# Mutations in a minibinder against a bacterial RNA polymerase sigma factor

Target sequence: MKWLQSREQRELAGRIEASRKPLFRVAFSWCHDAALADDLAQETMARGLARIGQLREAERLTSWLFAILHRCWIDHLRQRREDVDEEVLAELPSMLPGPDGHAETQETVGRVRAAVAALPLGQRQVVTLVDLEEFSYAEVAEILAIPIGTVMSRLCRAREALRGLLEAAAQQPRLRSVK

Starting binder: SPNDTPEQKLEKPDEEFALRILYNVSKRFLRETQAKLAADPGSKALQKKVRRFQGLLPRIQQLLRELQ

Predicted starting complex, target first:
């Protein structure tokens, strides 16, 4: 935001602060730990506010913030495994617990959550950024700092892991007590 | 809501997340199935799958509206 007036800087700062909910949602989908997701969302907003002058285009604010979130997450993982390459971290099997104990309306929803939680981290990140936050493949490649071909292959694998679940849901006459 | 239990506060983000994933991935599978059907228009299996996904999407949207 290096060329913007103070009013424009305050507006962008307000948009950063308003991004708490989507940042938390994605962080939680990655780590399934509410306290950690909240810490990651807070750190992302703090870094975004501190670095707001580095933003080249105001319309890229959201993808830029999610790039910061990704860095915060990688920094967190490296605090526990300092020598591990980011691509190795992306391929680690999930150790996340699956969601349980929901109402009948939640049965398909619970299965989707469990399936996403079971994905390796790199696939989980790509599917949440594309299919939850609706970023383009090019934006996801920038957010995660990976080649766009890697985005596409991880997304393909993530969606294939979900395929049986989705086909079963589509074959049911209704989602059983969805209301 | 300030009156939600801790579990309820966690369940709402999880439910919205799962429904958005289900919607968007289903929409992409519908698009892929429609492309396959265009290449094989007589396939009754593909026709049925297209109709099933087309029926699924509005049901998911309704659930997302109910979370708002």
């Amino acid at each position: 935001m290096k060329w913007l007036q103070s009013r424009e800087q305050r507006e962008l700062a307000g948009r950063i602060e308003a991004s708490r909910k989507p940042l938390f949602r994605v962080a939680f989908s990655w780590c399934h730990d509410a306290a950690l997701a909240d810490d990651l969302a807070q750190e992302t907003m703090a870094r975004g506010l501190a670095r707001i002058g580095q933003l080249r285009e105001a319309e890229r604010l959201t993808s830029w913030l999610f790039a910061i979130l990704h860095r915060c997450w990688i920094d967190h993982l490296r605090q526990r495994r300092e020598d591990v390459d980011e691509e190795v971290l992306a391929e680690l099997p999930s150790m996340l617990p699956g969601p349980d104990g929901h109402a009948e309306t939640q049965e398909t929803v619970g299965r989707v959550r469990a399936a996403v939680a079971a994905l390796p981290l790199g696939q989980r990140q790509v599917v949440t950024l594309v299919d939850l936050e609706e970023f383009s493949y090019a934006e996801v490649a920038e957010i995660l700092a990976i080649p766009i071909g890697t985005v596409m292959s991880r997304l393909c694998r993530a969606r294939e892991a979900l395929r049986g679940l989705l086909e079963a849901a589509a074959q049911q006459p209704r989602l059983r007590s969805v209301k | 809501s300030p009156n939600d239990t801790p579990e309820q506060k966690l369940e709402k983000p999880d439910e919205e997340f799962a429904l958005r994933i289900l919607y968007n991935v289903s929409k992409r599978f519908l698009r892929e199935t429609q492309a396959k059907l265009a290449a094989d228009p007589g396939s009754k299996a593909l026709q049925k799958k297209v109709r099933r996904f087309q029926g699924l999407l509005p049901r998911i949207q309704q659930l997302l509206r109910e979370l708002q």

Every structure here, and every gain, loss or lack of effect, was estimated by computation rather than measured.

## F17L

Binder F17, in helix 2, lay against target S29, R113, V116, T128 and L132. With leucine there, the variant ranked about the same, so the start remained the best design so far. L17 kept only target S29 and L132, suggesting that the ring's wider reach was dispensable.

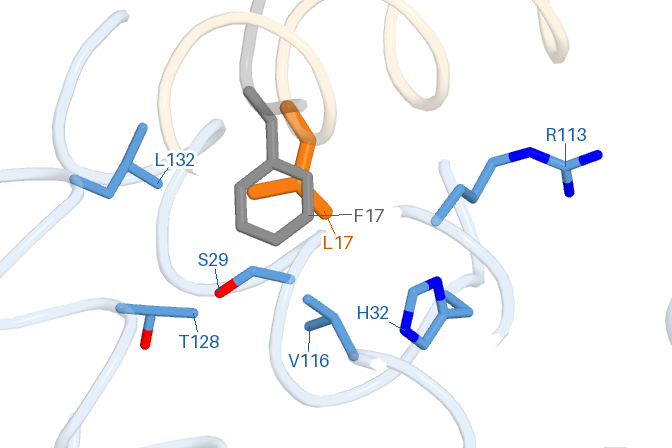
F17L, with the old side chain gray, the new one orange, and target residues including S29, R113 and L132 blue. In every panel, a dashed line is a polar contact in that particular model; the text counts only contacts that most of the models share.

## S26M

Methionine replaced binder S26, a small helix 2 residue that grazed target L166. The variant ranked worse and was dropped. It could not be placed reliably on the target, leaving no contacts to explain the result.

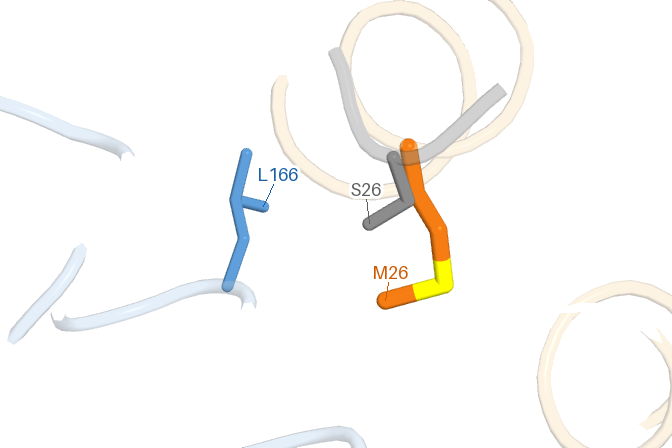
S26M beside target L166.

## R28F

In helix 2, binder R28 formed a salt bridge with target D131 but also pressed against the positively charged target R159. Phenylalanine ranked far better and was carried forward. The new ring packed against R159. Removing the repulsion while offering the arginine an aromatic surface probably outweighed the lost salt bridge.

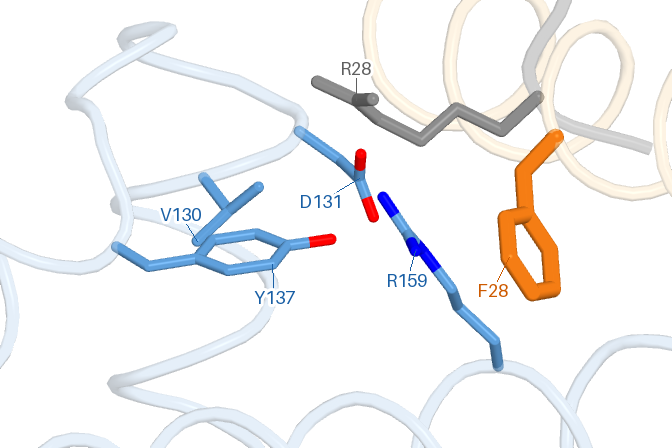
R28F among target V130, D131, Y137 and R159.

## E15D

Binder E15, early in helix 2, made a salt bridge with target R176. Shortening it to aspartate left the ranking essentially unchanged, and E15 stayed. D15 paired with target R113 instead, so one salt bridge may have compensated for the other.

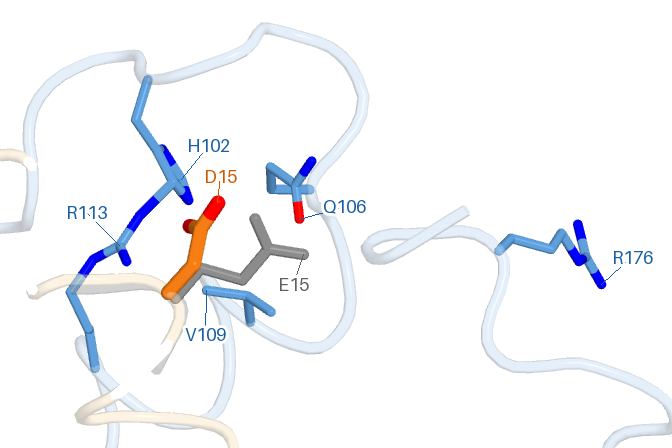
E15D with nearby target residues, including R113 and R176.

## A18I

The methyl group of binder A18, in helix 2, touched target V109 and V112. Isoleucine ranked better, joining R28F in the best design so far. I18 kept both valines and reached target R113, while binder F17 traded target S29 and V116 for target R25 and F28. The larger hydrophobic side chain likely covered this patch more fully.

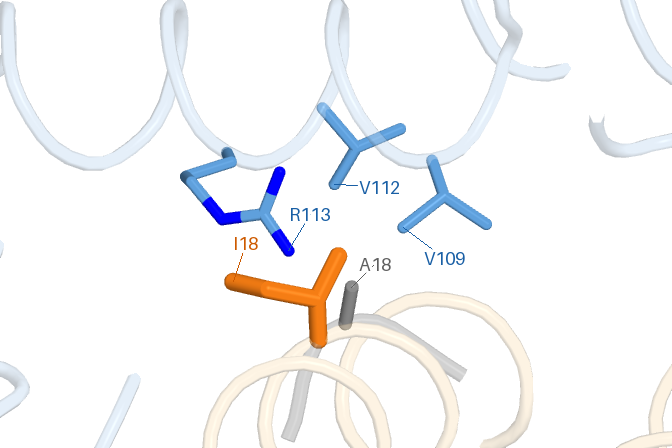
A18I facing target V109, V112 and R113.

## P13M

Binder P13, in the loop before helix 2, had no stable contact with the target. Methionine was predicted to be neutral and was not kept. M13 reached target F24, R25 and F28, but binder F17 lost target F28, which may have offset any gain.

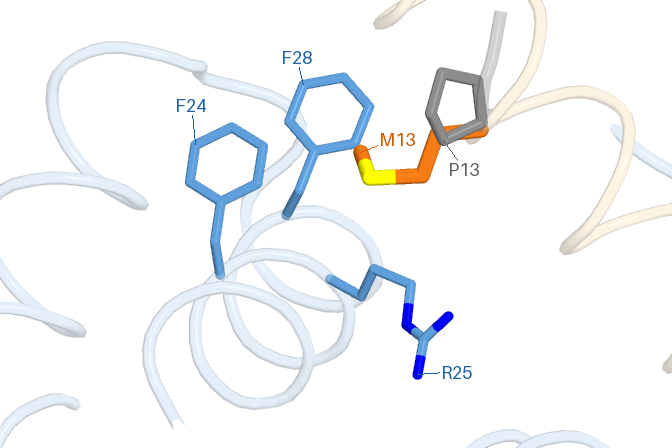
P13M near target F24, R25 and F28.

## I60G

Glycine replaced binder I60, which only brushed target L175 from helix 3. This variant ranked far worse and was discarded. G60 had no lasting target contact, binder F53 lost target L166, and binder R59 lost its hydrogen bond to the target Q172 backbone. Glycine removes packing and destabilizes helices, so I60 probably supported the interface by holding helix 3 in place.

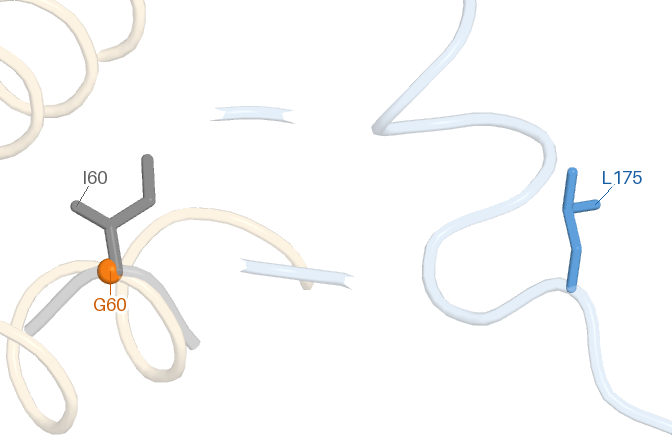
I60G beside target L175.

## S26Q

Binder S26, still in faint contact with target L166, was next changed to glutamine. The mutation was expected to hurt badly, so serine remained. Q26 also only grazed L166, but the binder shifted: its D14 and F17 lost target F28, and its E15 lost the salt bridge to target R176. Since both methionine and glutamine ranked worse, this position may lack room for a long side chain, whatever its polarity.

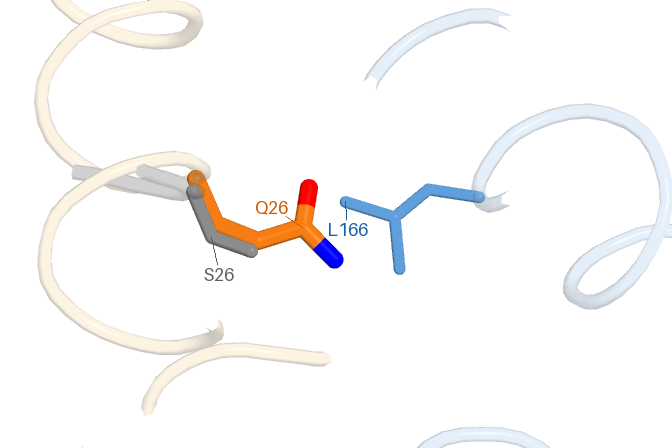
S26Q beside target L166.

## L19Y

Binder L19 rested on target V109 from helix 2. Tyrosine in its place ranked worse and was rejected. Y19 kept V109 and added a hydrogen bond to target R176, so the contacts did not explain the decline.

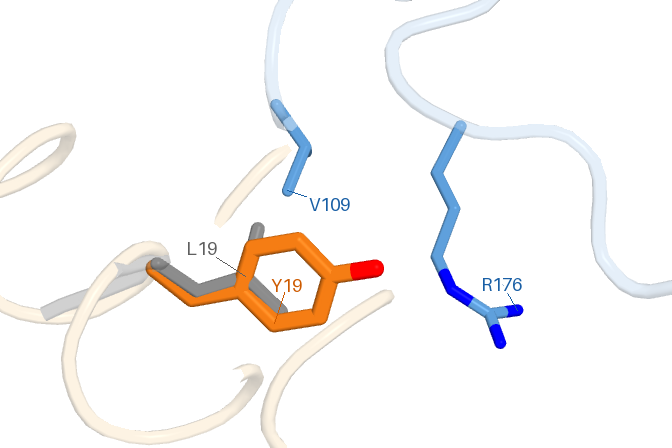
L19Y with target V109 and R176.

## L10Y

In helix 1, binder L10 had no consistent partner on the target. A change to tyrosine made little difference and was not adopted. Y10 found no steady partner either, suggesting that the position lay outside the working interface.

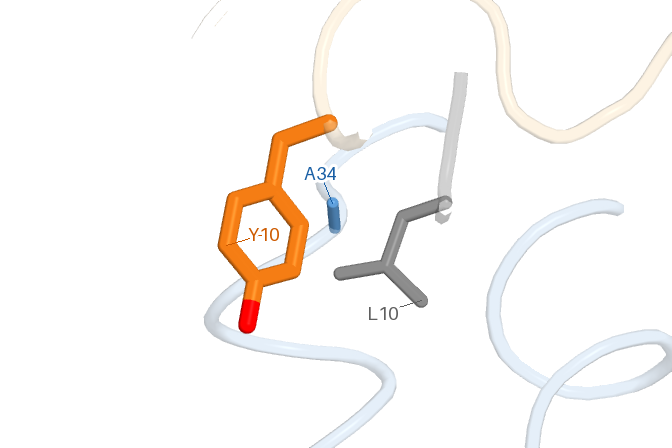
L10Y near target A34, with the old binder superimposed on the new pose.

## L67A

Binder L67, at the end of helix 3, skimmed target R176. Trimmed to alanine, it gave a variant that ranked level with the best design so far, which kept leucine. A67 lost that light contact, which apparently contributed little.

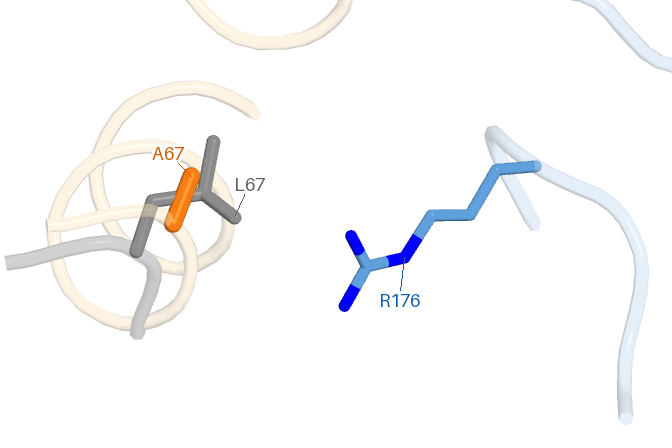
L67A beside target R176.

## F29L

The ring of binder F29, in helix 2, packed against target R159, R163 and L166. Leucine ranked far worse, and phenylalanine stayed. L29 no longer reached R159, and binder D14 and F17 lost target F28. Hydrophobicity alone seemed insufficient: the ring's size and flat face probably suited this arginine-lined surface.

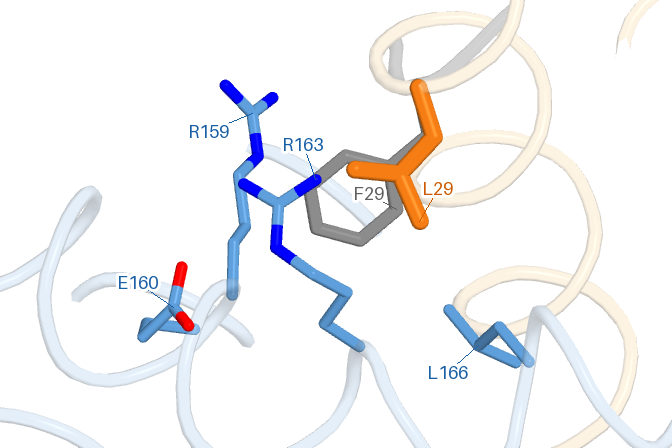
F29L among target R159, E160, R163 and L166.

## L22M

Binder L22, midway along helix 2, contacted target T108 and L166. Methionine was expected to help, and it was carried forward with A18I+R28F. M22 kept L166 and exchanged T108 for target V109 and V112. Its flexible, unbranched chain plausibly fitted better between these hydrophobic residues.

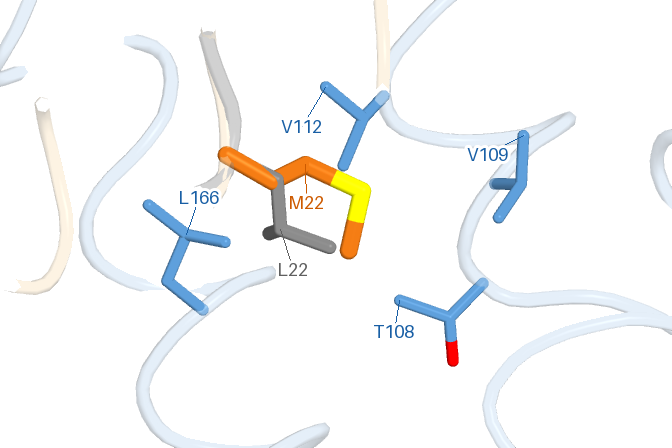
L22M among target T108, V109, V112 and L166.

## M22W

Tryptophan then replaced binder M22, which lay against target V109, V112 and L166. The variant ranked far worse, so methionine was retained. W22 kept those partners and added target T108, A169 and L175, while binder L56 lost target A169. Despite touching more of the target, the rigid indole probably overfilled the space and crowded helix 3.

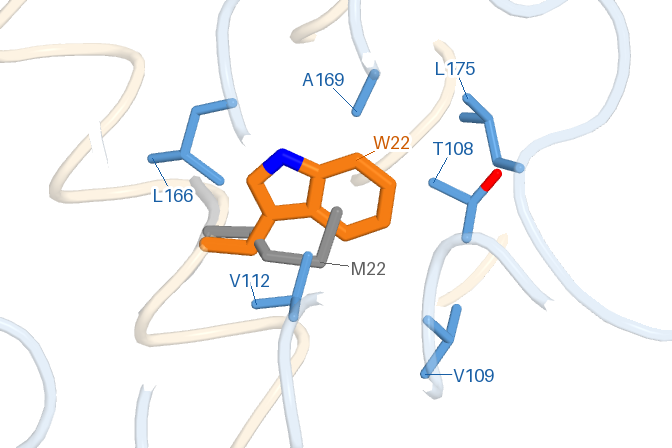
M22W with target T108, V109, V112, L166, A169 and L175.

## R52D

Binder R52, in helix 3, lay along target A170 and Q171. Reversing its charge with aspartate had no clear effect on the ranking, and arginine was kept. D52 still touched A170, though not Q171. Neither partner carried a charge, which may explain the tolerance.

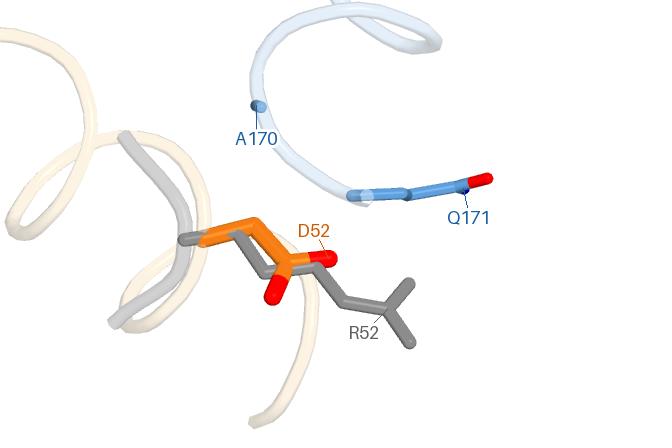
R52D beside target A170 and Q171.

## L63S

Serine replaced binder L63, a helix 3 residue packed against target L175 and R176. The variant ranked about the same and was not taken forward. S63 only grazed those residues, but binder I60 now packed against target L175 and binder L67 against target R176, perhaps making up the loss.

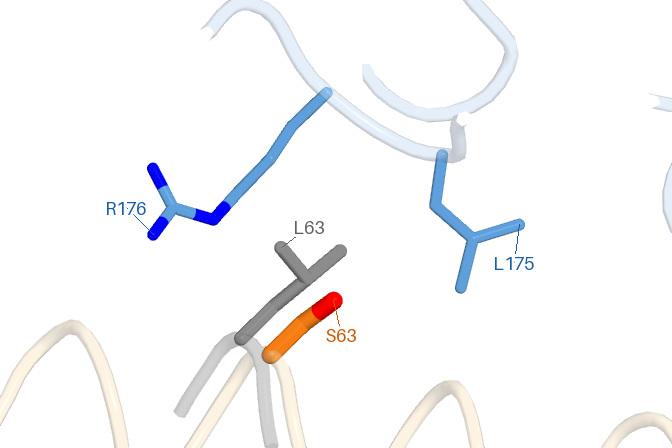
L63S near target L175 and R176.

## What the target wants from a binder

The best design overall, A18I+L22M+R28F, ranked far better than the start, and its interface was predicted with confidence.

Final binder: SPNDTPEQKLEKPDEEFILRIMYNVSKFFLRETQAKLAADPGSKALQKKVRRFQGLLPRIQQLLRELQ

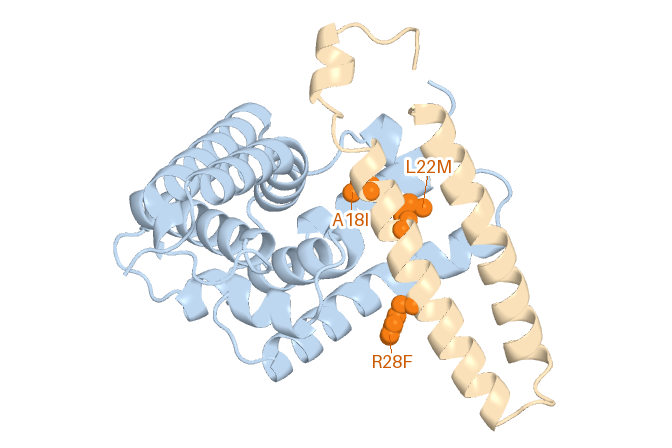
The final complex, with the target pale blue, the binder pale orange, and the side chains of A18I+L22M+R28F as orange spheres.

The predictions favored a closely fitted hydrophobic face on binder helix 2. That meant isoleucine over alanine at position 18, against target V109 and V112, and flexible methionine at 22, spanning those valines and target L166. Beside target R159, they favored phenylalanine at binder positions 28 and 29. Binder I21, V25, F53 and L56 supplied further packing, and binder D14, E32, K49 and E66 formed salt bridges, though none of these was varied.

The predictions disfavored arginine at binder position 28, long side chains in place of serine at 26, tryptophan at 22, tyrosine at 19 and leucine at 29. They also strongly preferred isoleucine to glycine at 60, although it hardly met the target. Binder positions 10, 13, 15, 17, 52, 63 and 67 each tolerated the one mutation tried. Overall, the predictions favored matching the size and charge of each site over simply adding contacts.